# Fitting a nanobody to a Geobacillus DUF2642 protein

The surface this nanobody covers combines a helix near the target's N-terminus with a strand near its C-terminus. It offers phenylalanine rings to pack against, backbone groups to hydrogen-bond with, and several charged side chains. The target is a DUF2642 domain-containing protein from Geobacillus.

Target sequence: MDFAATFEEQLRRLIGETLQVATDNNLIEGQLTDVEDGTIEIQAEAGGYERETRTVLIPLTAVNFVREV

Starting nanobody: QVQLVESGGGSVQAGGSLRLSCAASGKTSNIFVVGWFRQAPGKEREGVAALITKTGSAYYADSVKGRFTVSLDNAKNTVYLQMNSLKPEDTALYYCAAIEALYKDLSDPSVYAYWGQGTQVTVSA

Residues are numbered sequentially along each chain, without an antibody numbering scheme. The binder's CDR3 loop meets the target's F3, F7, F65 and V66, while CDR2 reaches the helix and CDR1 touches E68. All structures and binding effects here are model predictions, and experiments might show something different.

Each variant is built on the best design so far, the incumbent, and compared with it.

## F32H/L102F/Y103F

Predicted binding is much weaker with F32H/L102F/Y103F. In the starting binder, F32 in CDR1 touches target E68, and Y103 in CDR3 rests on target F65. Binder L102 fits against target F7, Q10 and V66, with a backbone hydrogen bond to V66. The variant has no reliable pose, so the loss cannot be traced to any one contact.

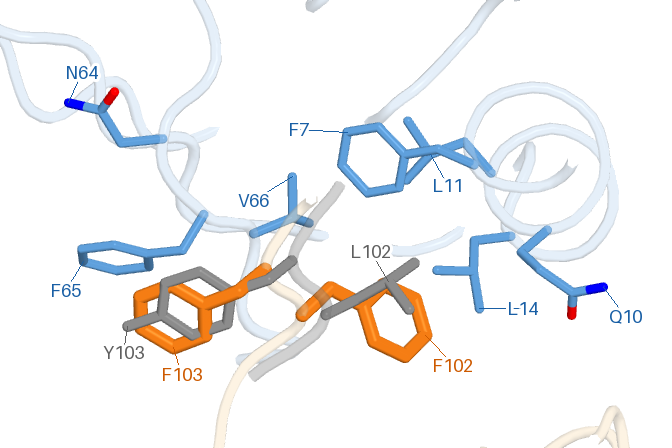
L102F and Y103F near target F7, Q10, F65 and V66, with old side chains gray, new ones orange and target residues blue. The close-ups each come from a single predicted structure, whose polar contacts are dashed; the text follows the consensus of the predictions, so the two can differ.

## L102I/D105N/L106N

The CDR3 substitutions L102I/D105N/L106N are expected to hurt. Binder L106 originally lies against target F3, which D105 only grazes. Asparagine is a polar partner for that ring, and isoleucine at 102 branches closer to the hydrogen-bonded backbone. Either could matter, but the new contacts are uncertain.

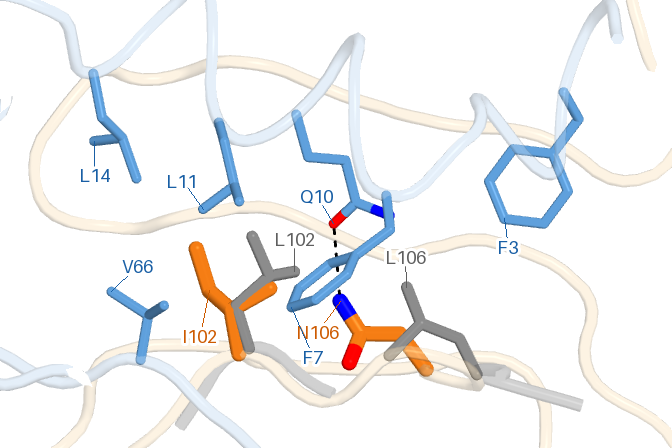
L102I and L106N beside target F3, F7, Q10 and V66.

## L102F/K104R

By the model, L102F/K104R is less likely to bind. The incumbent's K104 lies along target F7 and hydrogen-bonds to the backbone of L60, T61 and V63. Arginine keeps the charge with a broader tip, while phenylalanine enlarges position 102. Crowding is plausible, though there is no dependable structure to show it.

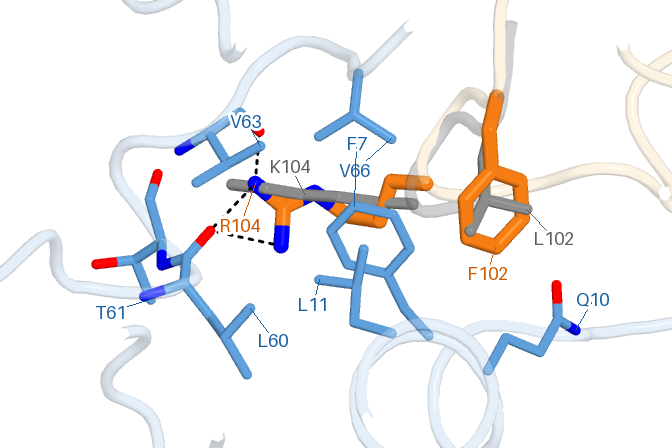
L102F and K104R with target F7, L60, T61, V63 and V66.

## L102F/K104R/V111I

The predicted effect of L102F/K104R/V111I is strongly negative, and the binder's placement is again unresolved. The added substitution affects a CDR3 valine with no steady hold on the target, so the contacts do not explain the larger drop.

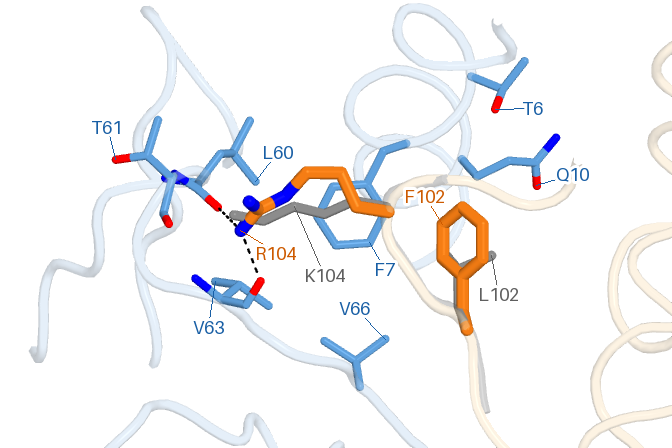
K104R and L102F among target F7, Q10, T61 and V63.

## L102W/L106R

L102W/L106R is predicted to be very damaging. The binder's leucines at 102 and 106 cover target F7 and F3 respectively. Tryptophan needs much more room, and arginine brings charge to a nonpolar contact, which may be why no convincing complex emerges.

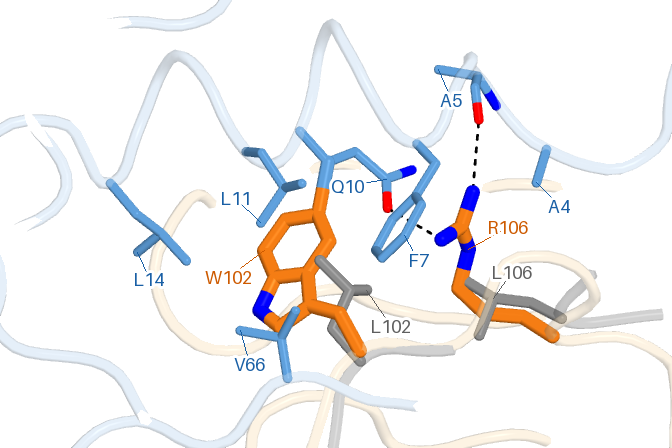
L102W and L106R near target A4, A5, F7 and V66.

## Y103F/K104P

Predicted binding is stronger with Y103F/K104P, which becomes the incumbent. Binder F103 still meets target F65 without the tyrosine hydroxyl. P104 keeps the contact with target F7 but gives up lysine's hydrogen bonds to the target backbone. Proline may compensate by holding CDR3 in a suitable shape, although neither substitution is tested alone.

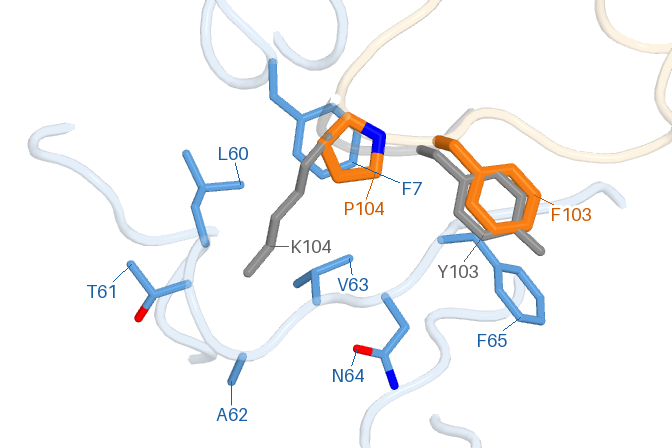
K104P and Y103F facing target F7, T61, V63 and F65.

## K54L/A58T/P104G

K54L/A58T/P104G is far less likely to bind, by the model. Binder K54 in CDR2 forms salt bridges with target E17 and E68, which leucine cannot make. Glycine removes the proline ring beside target F7, while binder A58 has no lasting contact to lose. The new pose is uncertain, leaving lost charge and a looser loop as possible causes.

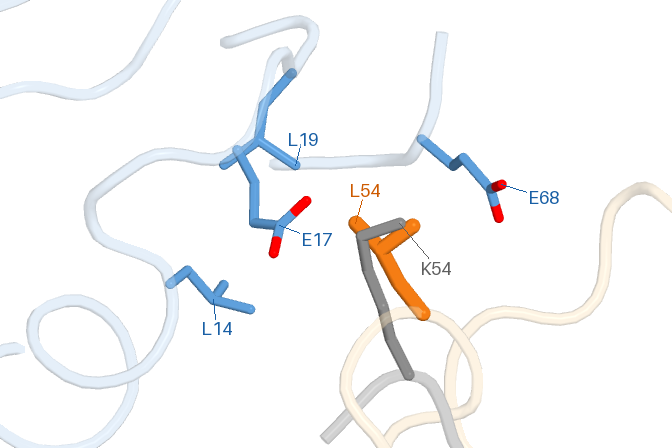
K54L beside target L14, E17 and E68.

## E100P/F103L

The predicted effect of E100P/F103L is negative. CDR3 position 100 only brushes target R67 before and after, L103 still touches target F65, and binder L102 even gains contact with target L11. Leucine may match F65 less well than a flat ring does, or the added proline may strain the loop.

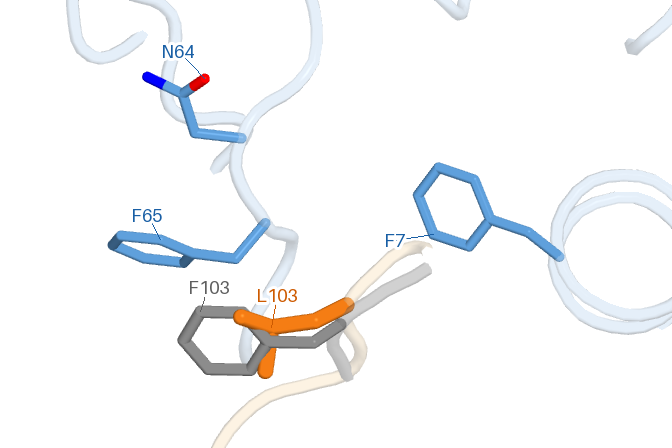
F103L with target F7, N64 and F65.

## F32Y/L102W

F32Y/L102W is expected to hurt considerably. The incumbent's F32 sits against target L14, R67 and E68, and its L102 against F7 and V66. Both replacements add size where side chains already meet, suggesting a poor fit, but the model cannot place the variant reliably.

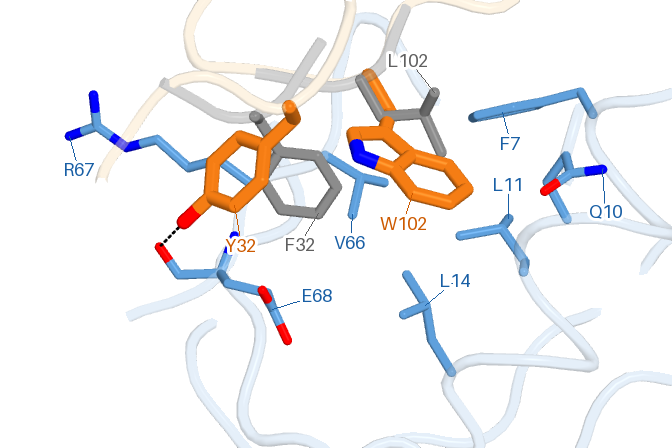
L102W and F32Y near target F7, L14, V66 and E68.

## K54T/Y59R

With K54T/Y59R, predicted binding is far weaker. Threonine cannot keep the salt bridges to target E17 and E68, and arginine replaces a CDR2 ring that lies against target F3, A5 and Q10. Losing either could explain why no clear binding arrangement appears.

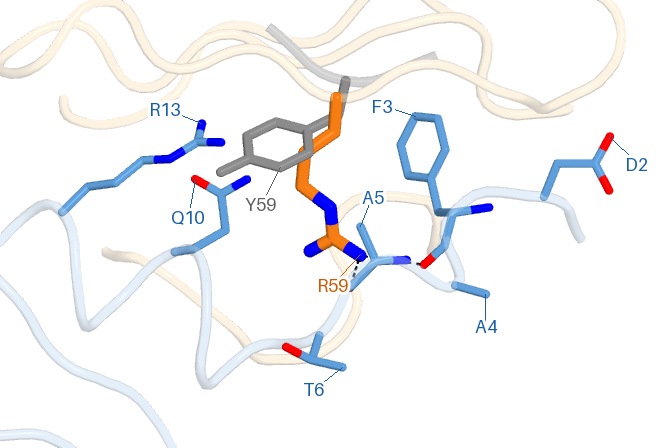
Y59R among target D2, F3, A5 and Q10.

## P104G/L106F

The model makes P104G/L106F much less likely to bind. Glycine frees the backbone where proline meets target F7, and phenylalanine enlarges a binder side chain that touches target F3 and Q10. Without a trustworthy pose, flexibility and bulk both remain suspects.

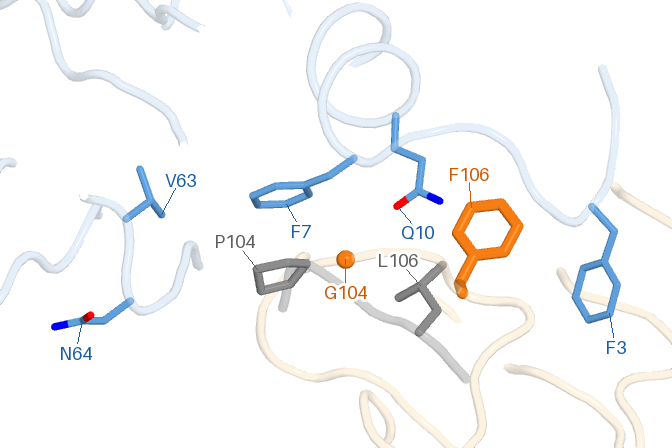
P104G and L106F beside target F3, F7 and Q10.

## A58T/L102F

A58T/L102F has a large negative predicted effect, and its contacts cannot be assigned. Binder A58 makes no steady contact, whereas L102 nestles against target F7 and V66. Together with the earlier variants, this points to position 102, though an effect of threonine on CDR2 is not excluded.

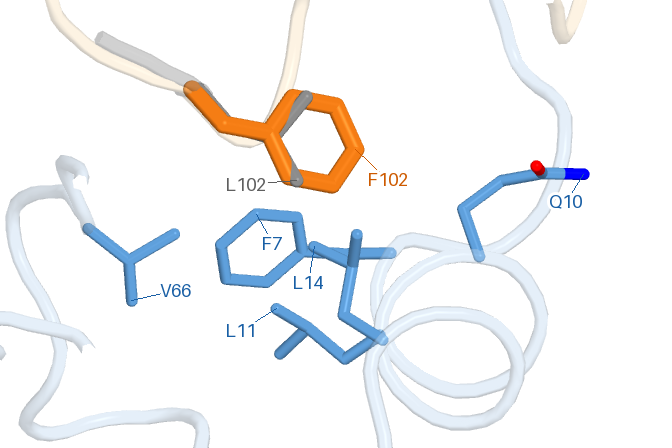
L102F with target F7, L11, L14 and V66.

## K54I/A101G/L106F

K54I/A101G/L106F is predicted to be severely damaging. The binder loses the charge facing target E17 and E68 and the methyl group against F65, and it gains bulk near F3. Any of these could contribute, since the variant has no well-defined pose to separate them.

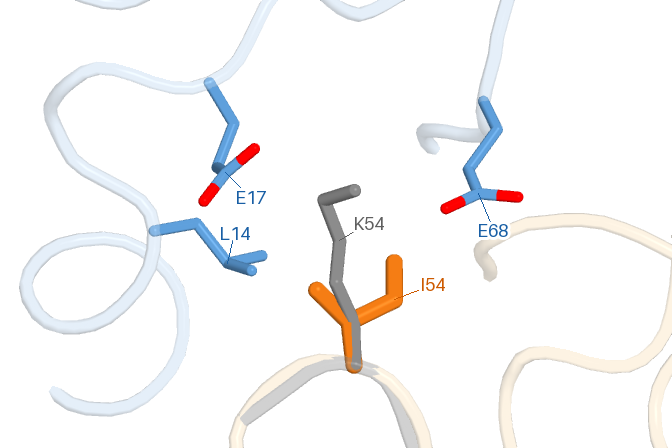
K54I near target L14, E17 and E68, with the variant laid onto the earlier design's pose.

## P104G/S107G

Much weaker binding is predicted for P104G/S107G. The glycines strip away CDR3 side chains that touch target F7 and F3, and the binder's position becomes uncertain. Every variant with P104G fares poorly, consistent with a loop that benefits from restraint, though each carries other substitutions.

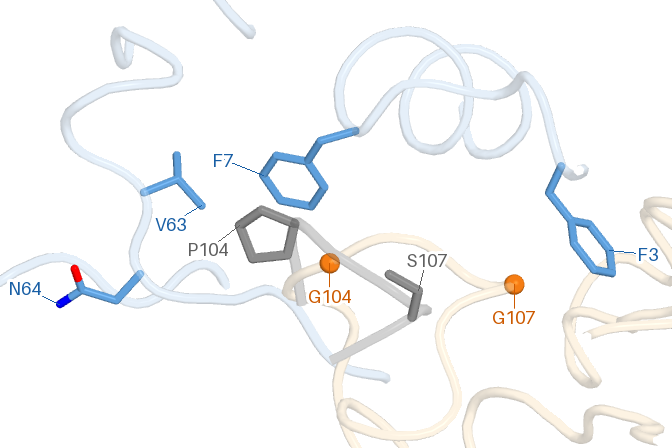
P104G and S107G near target F3, F7 and V63.

## F32M/L102M/F103R

F32M/L102M/F103R is expected to hurt. Binder M102 keeps the backbone hydrogen bond to target V66 and extends its packing to Q10, L11 and L14. Meanwhile, M32 trades target L14 and E68 for V66, and R103 stays against target F65. The wider reach at 102 may not repay replacing two rigid rings with flexible chains.

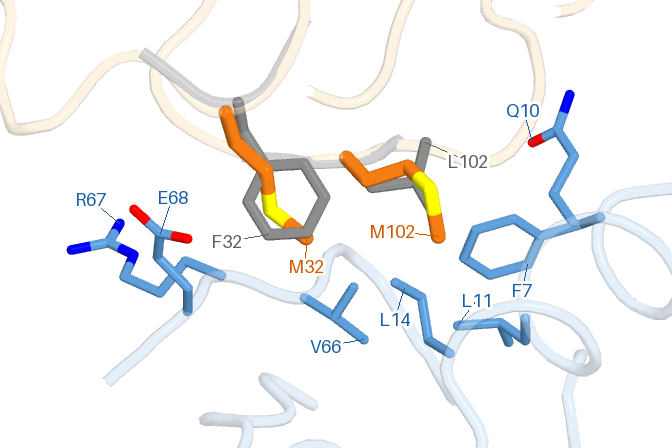
L102M and F32M among target F7, L11, L14, V66 and R67.

## S57G/V111I

S57G/V111I is expected to help, and both substitutions are carried forward. Glycine gives up serine's hydrogen bond to target R13, and position 111 still makes no steady contact. Elsewhere in CDR2, binder I52 gains packing against target Q10, T55 hydrogen-bonds to that glutamine, and K54 reaches target L14. Glycine may let this loop settle against the helix, but the credit cannot be divided.

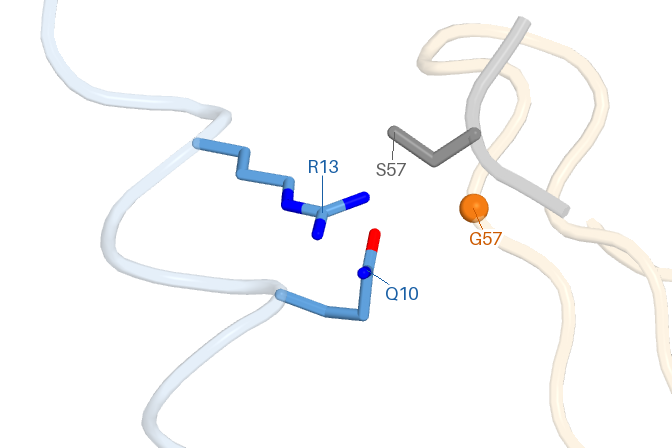
S57G beside target Q10 and R13.

## I52V/I99V/F103Y

I52V/I99V/F103Y is predicted to be advantageous and becomes the incumbent. Binder V52 keeps the contact with target Q10, V99 in CDR3 has no regular partner on the target, and the restored Y103 remains against target F65. Binder L102 gains contact with target Q10. The smaller valines may allow a subtle adjustment, but the contacts reveal no clear cause.

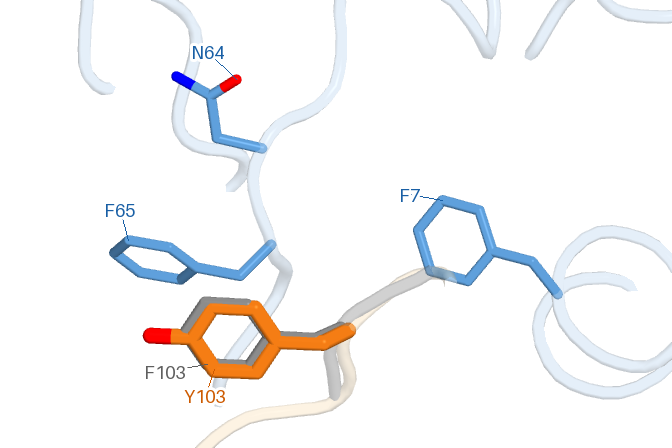
F103Y facing target F7, N64 and F65.

## A101D/Y103N

Predicted binding is much weaker with A101D/Y103N. Binder D101 keeps alanine's contact with target F65 and adds a salt bridge to R67. However, N103 only skims F65, and binder L102 loses target L11. The new charge pair apparently cannot offset the lost nonpolar packing.

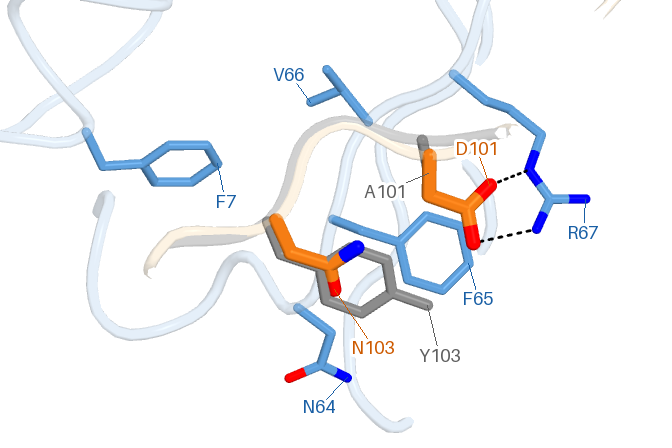
A101D and Y103N near target F7, F65 and R67.

## Y103P/S110N

The predicted effect of Y103P/S110N is strongly negative. Binder P103 hardly reaches target F65, and position 110 has no steady contact either way. The binder gains contacts with target D2, F3 and A5, but V52 and T55 let go of target Q10, and Y59 loses target T6. This suggests a shift toward the target's N-terminus at the expense of the helix and strand.

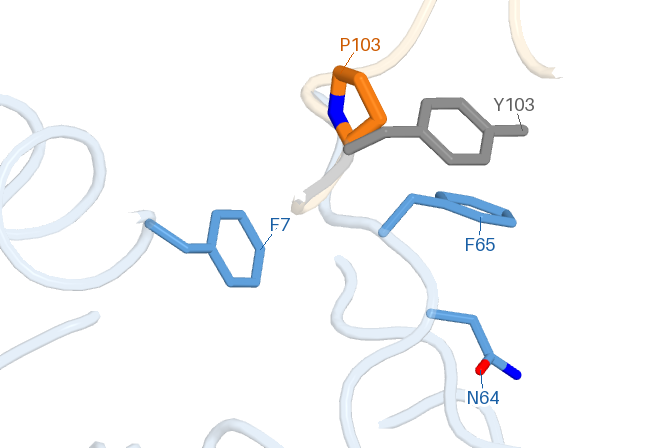
Y103P with target F7, N64 and F65.

## The final design: I52V/S57G/I99V/K104P/V111I

The best design carries I52V/S57G/I99V/K104P/V111I, with position 103 back at its original tyrosine. Its predicted binding is far stronger than that of the starting nanobody, and the interface is modelled with confidence.

Final sequence: QVQLVESGGGSVQAGGSLRLSCAASGKTSNIFVVGWFRQAPGKEREGVAALVTKTGGAYYADSVKGRFTVSLDNAKNTVYLQMNSLKPEDTALYYCAAVEALYPDLSDPSIYAYWGQGTQVTVSA

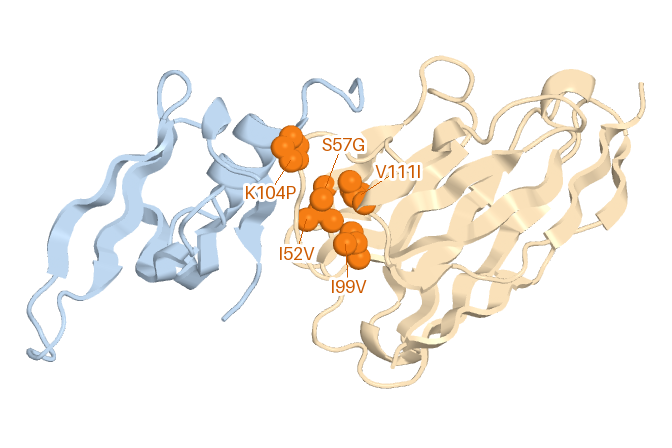
The final complex, with the target pale blue, the binder pale orange and side chains that differ from the start as orange spheres.

## What this target wants from a binder

The predictions favor a CDR3 that fits closely around the target's phenylalanines. Binder L102 is central, touching target F7, Q10 and L11 while pairing with the backbone of V66. Position 103 does best with an aromatic ring, tyrosine or phenylalanine, against target F65, alongside a small A101. Proline suits position 104 beside target F7, and binder L106 and S107 cover target F3.

Around that core, the favored binder keeps F32 against target L14, R67 and E68, a positive K54 between target E17 and E68, and an aromatic Y59 along target F3 and T6. Its T55 and Y59 hydrogen-bond to target Q10, with a compact V52 and G57 nearby.

The predictions argue against replacing L102, especially with a large ring, and against removing the ring at 103, putting glycine at 104 or neutralizing K54. Because every variant combines substitutions, these preferences are inferences from recurring patterns. Overall, the model favors preserving the nonpolar fit: a design can lose hydrogen bonds and improve, or gain a salt bridge and fall well behind.